# Fitting a minibinder to the strands and loops of CheW

This site on CheW, a chemotaxis coupling protein from Pseudomonadota, poses a problem of mixed chemistry. Its strands carry isoleucine and valine among glutamate and lysine, and the neighbouring loops add more charge. A binder has to cover the nonpolar surface without leaving polar groups cut off from both water and a partner.

Target sequence: MTTPAAPVPFGATDLAPNQFLTFLLGKEMFGVGILGIKEIIEYRTPTDVPMMPPALRGVINLRGAVVPVVDLQQRFGRAASEVTKRTCIVIVEVANGNERQVLGLLVDAVSEVLEIAADDIAPAPAFGAGIRRDFIHGMGKVGERFVILLDADAALSTQEFVAMAGIPSGVEEGIAA

Starting minibinder, 79 residues: NEIEEHIKELEEAIKNTKKKKTKERLVRIAMFVIMADYKFNAPKDEVLELIDAFEKLFKKYGFNRSLKDAEEYRKEVEQ

Structure prediction before any mutation:
């Protein structure tokens, strides 16, 4: 029955597109649009999958679903994240062509859920923070600090992810929601 | 007080959200973030008071999944 609705930005379902979860990777503050986030959980040691690239730390069992866990620092070409008491896994849903894929993002700590008005979001700079520009939605100004706003679809592109990981499509759909 | 401010901010965010499914997703994310702060920085009785306030809000909006999350937080705090 359903005809696809007008395109919406990835991560922008029915929430205002200016709402973000902020989190730390090392000393840097990042943000992702809250619309693409399904939930956040405390760190659980992923089950090792030996054939995965380094950015994939393994898989977790989330209510029966197998969810790959991505280390964002390694995704950015940096050293692996260090696990501490504050480490969290942010569960996101990203586009993979015509399908959706659920991934866990390893972050060093969650910080805030906040609104950043469009007027406070500047375009990604040409010489970014050593992160590919197409991964960056923009730079959000929050008080006197800046937050690197990631484009979750771009940063976690499933074409690159599949090419990198070689993981069969087994991601659980329909966690009750 | 601080808990009241968190609840007011969360309720305003709920009102600014269009779909019920998305409202509860927002609520669960926000609760996780606020609880992470309180677990590390607040005494147990304040954490329990925060949980009570969350449960009252979630009952108001019928957020059953969020109520289950709050119950799990309570168990962790009370042990």

All structures and binding outcomes here come from computation, not measurement. Each trial edits the template, meaning the best design so far, and is compared with it.

## Helix 1 and the near half of helix 2

Trial 1 makes Ala13→Val + Leu26→Phe + Arg28→Ile. In the binder, Ala13 grazes target Gln19, Leu26 rests against target Leu15, and Arg28 has no lasting partner on CheW. This variant is thought to leave the binder less able to bind the target. It has no reliable placement on CheW, so its contacts cannot be read, and no single edit can be blamed.

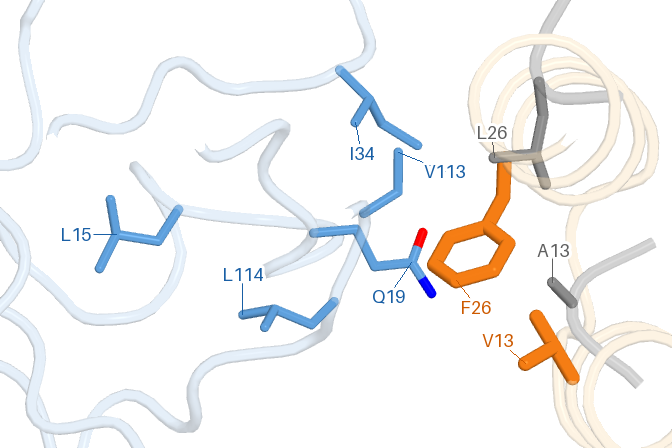
Leu26→Phe and Ala13→Val near target Leu15, Gln19 and Ile34, with old side chains in gray, new ones in orange and target residues in blue. Each close-up shows one of several predicted models, with close polar atoms joined by dashes; some don't hold up in repeat predictions, and the text doesn't count them.

Trial 2, Arg25→Val, replaces an arginine that lightly brushes target Leu35, Ile37 and Lys38. With this edit, CheW is expected to find the binder a looser partner. The model settles on no convincing complex. Perhaps even this light contact depends on a long, polar side chain, which valine lacks.

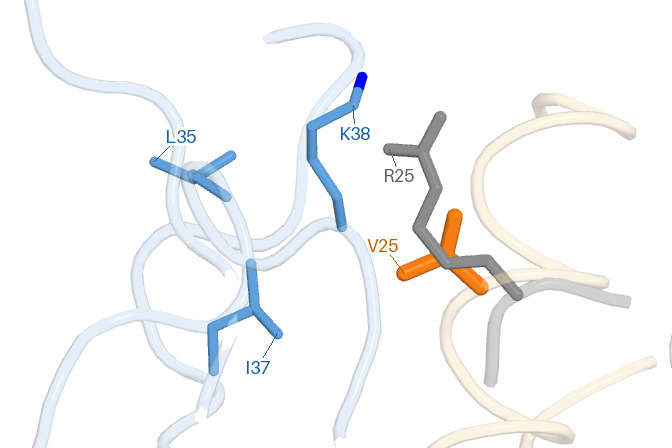
Arg25→Val beside target Leu35, Ile37 and Lys38.

## The far end of helix 2

Trial 3, Lys39→Asp, reverses the charge of a lysine that forms a salt bridge with target Glu42. The prediction is weakened binding relative to the template. No dependable pose emerges, plausibly because an attraction has become a repulsion between carboxylates.

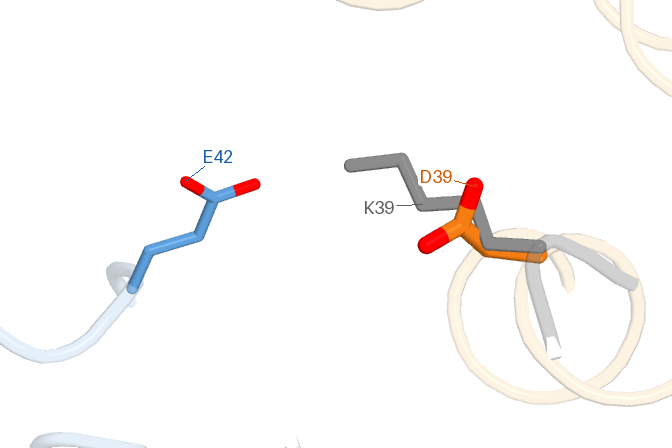
Lys39→Asp opposite target Glu42.

Trial 4, Phe40→Leu, removes a ring that lies against target Lys85 and Arg86. The variant is predicted to be about as able to bind as the template, which keeps its phenylalanine. Leucine reaches the same residues, suggesting that the carbon stems of these basic side chains do not require an aromatic partner.

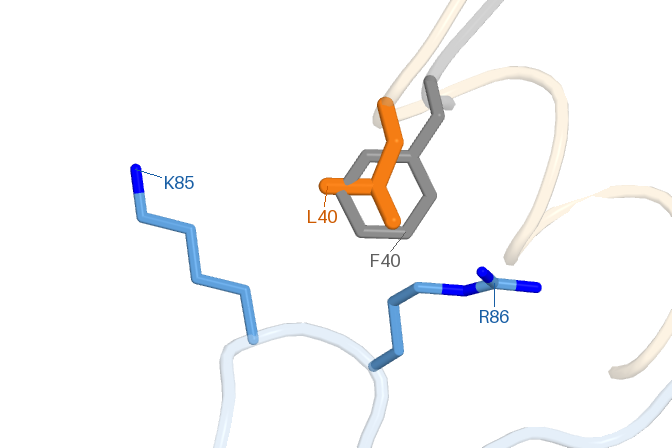
Phe40→Leu with target Lys85 and Arg86.

Trial 5, Lys39→Phe, puts a neutral ring in place of the lysine paired with target Glu42. Built this way, the binder is modelled as a looser partner, and its position on CheW becomes uncertain. Since both an acid and a neutral residue fare worse here, the simplest inference is that the salt bridge itself matters.

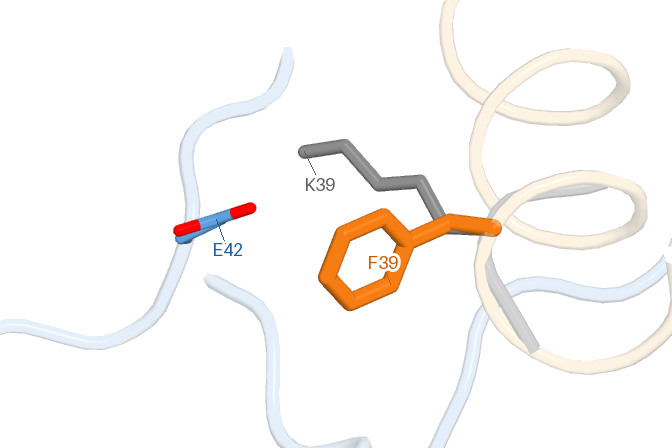
Lys39→Phe near target Glu42, with the variant laid onto the template's pose.

Trial 6, Phe40→Ile, returns to the ring resting on target Lys85 and Arg86. Computed binding is essentially unchanged, and the template stays. Isoleucine keeps the contact with target Arg86 but gives up Lys85, so this position appears tolerant of different nonpolar shapes.

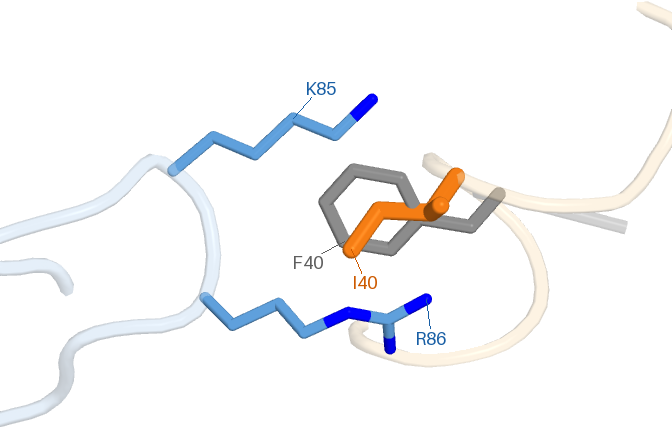
Phe40→Ile with target Lys85 and Arg86.

## The body of helix 2 and the segment before it

Trial 7 combines Arg25→Gln + Arg28→Lys + Val33→Ala. Binder Arg25 skims target Leu35, Ile37 and Lys38, binder Arg28 makes no stable contact, and binder Val33 sits against target Val110 and Glu112. The variant is expected to be less able to bind. No trustworthy complex results. Shortening the valine could leave a gap, and glutamine lacks arginine's reach and charge, but the trial cannot separate these effects.

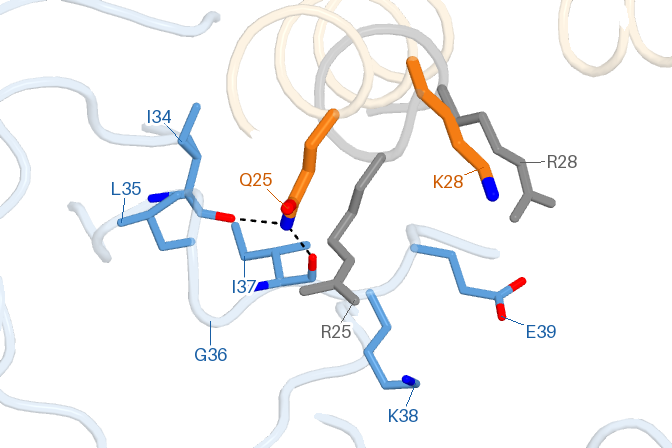
Arg25→Gln and Arg28→Lys along the target stretch from Ile34 to Glu39.

Trial 8 combines Glu12→Ser + Lys18→Pro + Leu26→Arg. Binder Glu12 has no regular partner on CheW, binder Lys18 just reaches target Asp14, and binder Leu26 leans on target Leu15. With these edits, CheW is predicted to find the binder a far tighter partner, and the variant becomes the template.

In the binder, Ser12 remains unengaged, Pro18 settles against target Asp14, and Arg26 hydrogen-bonds to target Gln19 while lying along target Ile34. Arginine may suit this mixed patch because it offers both a carbon stem and a polar tip, and proline may stiffen the loop. The gain, however, can be assigned only to the three edits together.

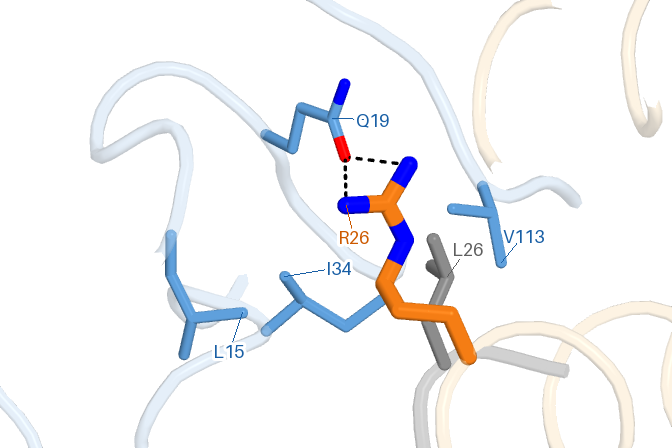
Leu26→Arg among target Leu15, Gln19, Ile34 and Val113.

Trial 9, Phe32→Leu, replaces a ring nestled against target Ile40, Ile41, Glu42, Cys88 and Val110. The prediction is greatly weakened binding relative to the template. The variant cannot be placed with confidence. Leucine is also hydrophobic, so the likely loss is the broad, flat ring that spans this patch of strands.

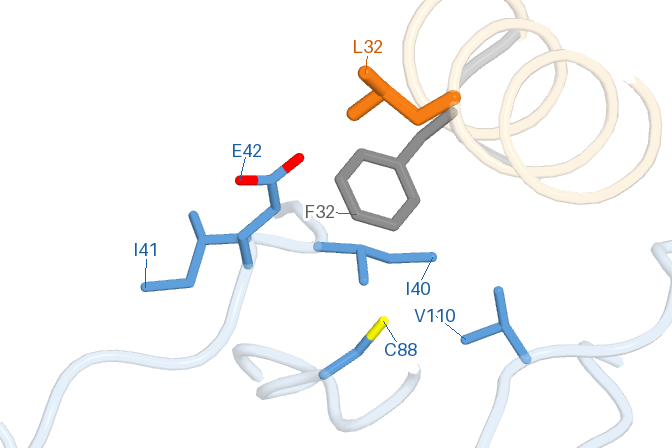
Phe32→Leu, laid onto the template's pose, with target Ile40, Ile41, Glu42, Cys88 and Val110.

Trial 10, Ala30→Leu, enlarges a side chain that only grazes target Val113. This variant is thought to leave the binder better able to bind, and it becomes the template. Leucine now sits against that valine, probably burying nonpolar surface that a methyl group cannot cover. The predicted gain comes even though binder Pro18 loses its packing against target Asp14, and binder Arg26 its packing against target Ile34.

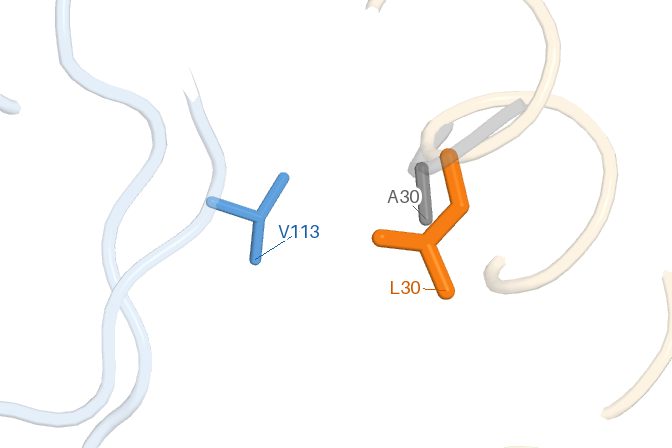
Ala30→Leu facing target Val113.

Trial 11, Tyr38→Phe, takes the hydroxyl from a residue with no lasting target contact. CheW is expected to find this much the same partner, and the template keeps tyrosine. Phenylalanine does not engage the target either, which may explain the indifference. A hydrogen bond that binder Arg25 by now makes to the backbone of target Leu35 disappears without evident cost.

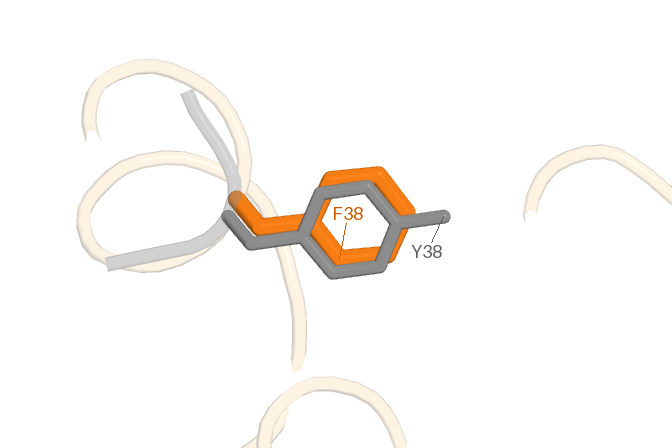
Tyr38→Phe, with no target residue near enough to draw.

## Helix 4 and the opening turns of helix 2

Trial 12, Arg65→Glu, reverses a positive charge on helix 4 that lies close to target Arg63. Computed binding is weaker than the template's. The like-charge pairing goes, but glutamate finds no stable partner, and binder Arg25 loses its bond to the backbone of target Leu35. That loss is tolerated in trial 11, so the contacts do not explain this result.

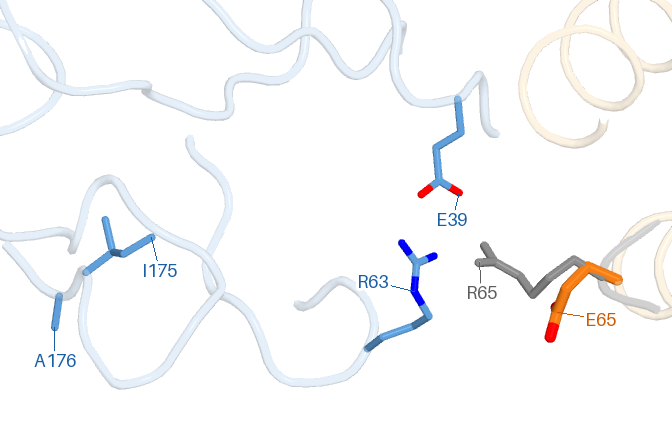
Arg65→Glu near target Glu39, Arg63, Ile175 and Ala176.

Trial 13, Lys23→Arg, changes a helix 2 residue that makes no consistent contact with CheW. The variant is predicted to be about equally able to bind and is not carried forward. Arginine also stays unengaged, and keeping the charge probably leaves its surroundings much as they are.

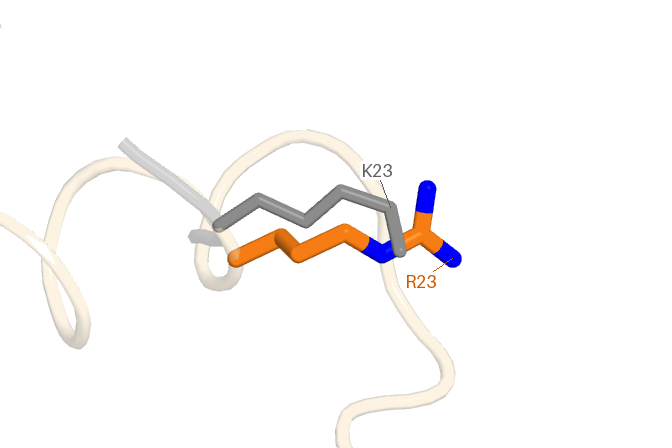
Lys23→Arg, with no target residue within drawing distance.

Trial 14, Lys21→Glu, reverses the charge of another lysine without a regular target partner. With this edit the binder is modelled as an essentially unchanged partner, so the template stands. Glutamate gains no contact, and the bond from binder Arg25 to target Leu35 again drops out. A positive charge seems unnecessary at binder position 21.

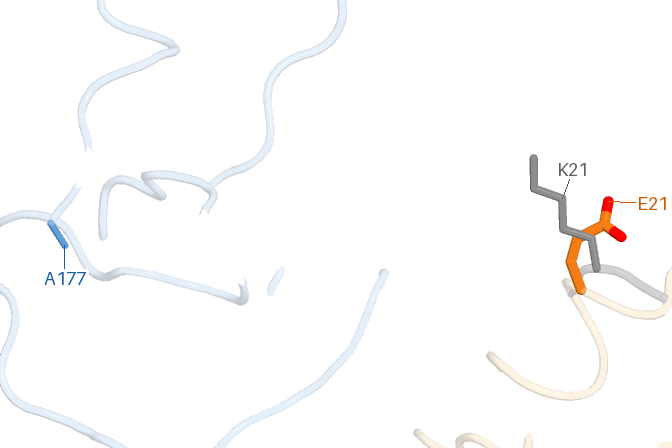
Lys21→Glu with target Ala177.

Trial 15, Arg25→Lys, alters an arginine that in this template hydrogen-bonds to the backbone of target Leu35 and Ile37 and lies against target Lys38. The prediction is weakened binding. Lysine retains all of those contacts, so they offer no direct explanation. Arginine's flat guanidinium group may meet backbone carbonyls with better geometry, which would also fit the result with valine.

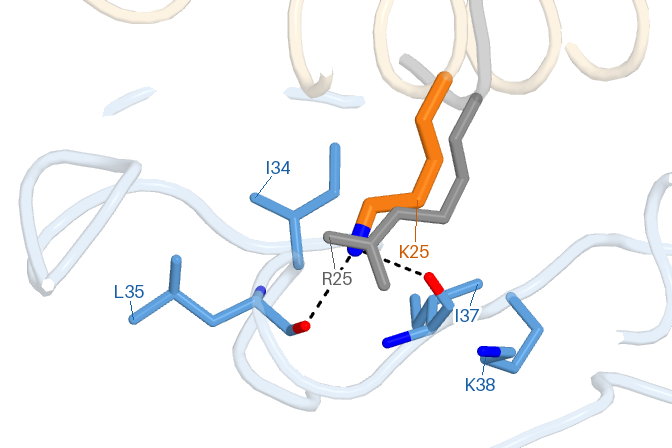
Arg25→Lys beside target Ile34, Leu35, Ile37 and Lys38.

Trial 16, Lys21→Tyr, puts a ring where the template's lysine has no stable target contact. This variant is thought to leave the binder less able to bind. Tyrosine makes no lasting contact either, leaving the cause unclear. Because glutamate is tolerated here, the bulky ring is a likelier cause than the missing positive charge.

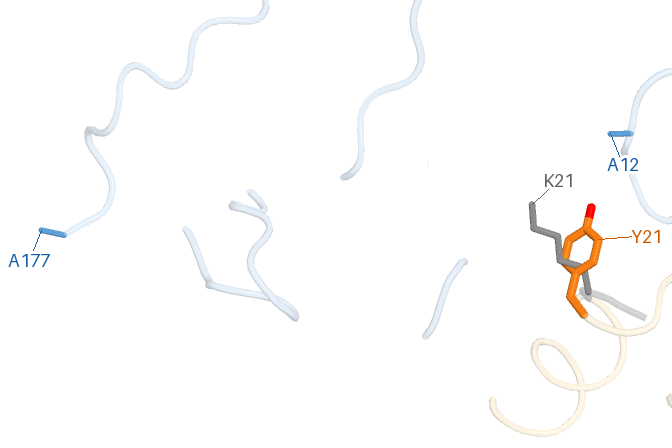
Lys21→Tyr with target Ala12 and Ala177.

Trial 17, Arg65→Asp, places a shorter acid at the arginine near target Arg63. CheW is expected to find this binder a looser partner. Aspartate, like glutamate, forms no steady contact. Nearby target Glu39 might make the area unwelcoming to either acid, though no contact establishes that.

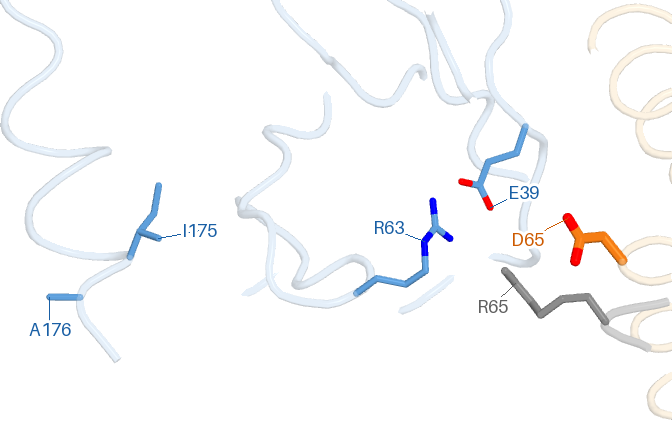
Arg65→Asp near target Glu39, Arg63, Ile175 and Ala176.

Trial 18, Thr22→Glu, replaces a threonine that touches target Asp14 and Leu15 in the starting design but has no lasting contact in the present template. Predicted binding improves, and the edit is kept. Glutamate has no steady target partner, while binder Arg25 shifts a backbone hydrogen bond from target Leu35 to Ile34. The effect may be indirect: an acid near the start of a helix, among several lysines, could steady that segment.

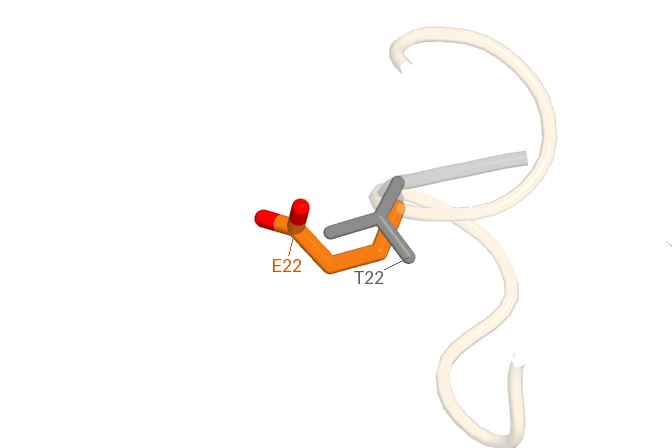
Thr22→Glu, with no target residue close enough to show.

## The interface as a whole

The best design comes from trial 18 and carries Glu12→Ser + Lys18→Pro + Thr22→Glu + Leu26→Arg + Ala30→Leu. It is predicted to bind far better than the starting design, with a confidently modelled interface.

Final sequence: NEIEEHIKELESAIKNTPKKKEKERRVRILMFVIMADYKFNAPKDEVLELIDAFEKLFKKYGFNRSLKDAEEYRKEVEQ

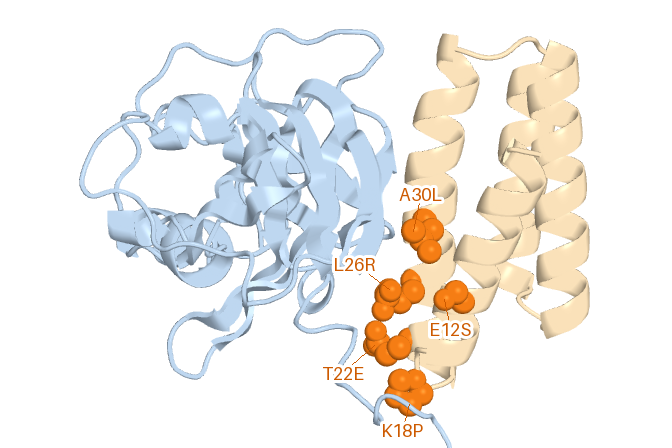
The whole final complex, with CheW in pale blue, the binder in pale orange and side chains that differ from the start as orange spheres.

The predictions favor a nonpolar face on helix 2 laid across CheW's strands. At its centre they favor the ring of binder Phe32, over target Ile40, Ile41, Glu42, Cys88 and Val110, and a leucine at binder position 30 to reach target Val113. Binder Ile29 covers target Ile34 and Ile37, and binder Val33 meets target Val110 and Glu112, though neither is tested alone. Binder position 40, beside target Arg86, accepts phenylalanine, leucine or isoleucine.

Around that face they favor long, basic side chains on the binder: Arg25 for the backbone of target Ile34 and Ile37, Lys39 for target Glu42, and Arg26 for target Gln19, the last supported only as part of a combined edit. Outside direct contact, they favor glutamate at binder position 22.

In the binder, the predictions argue against shrinking Phe32, removing the positive charge of Lys39, replacing Arg25 even with lysine, and putting tyrosine at position 21. They also favor keeping binder Arg65 over either acid, even though it sits near a like charge on the target.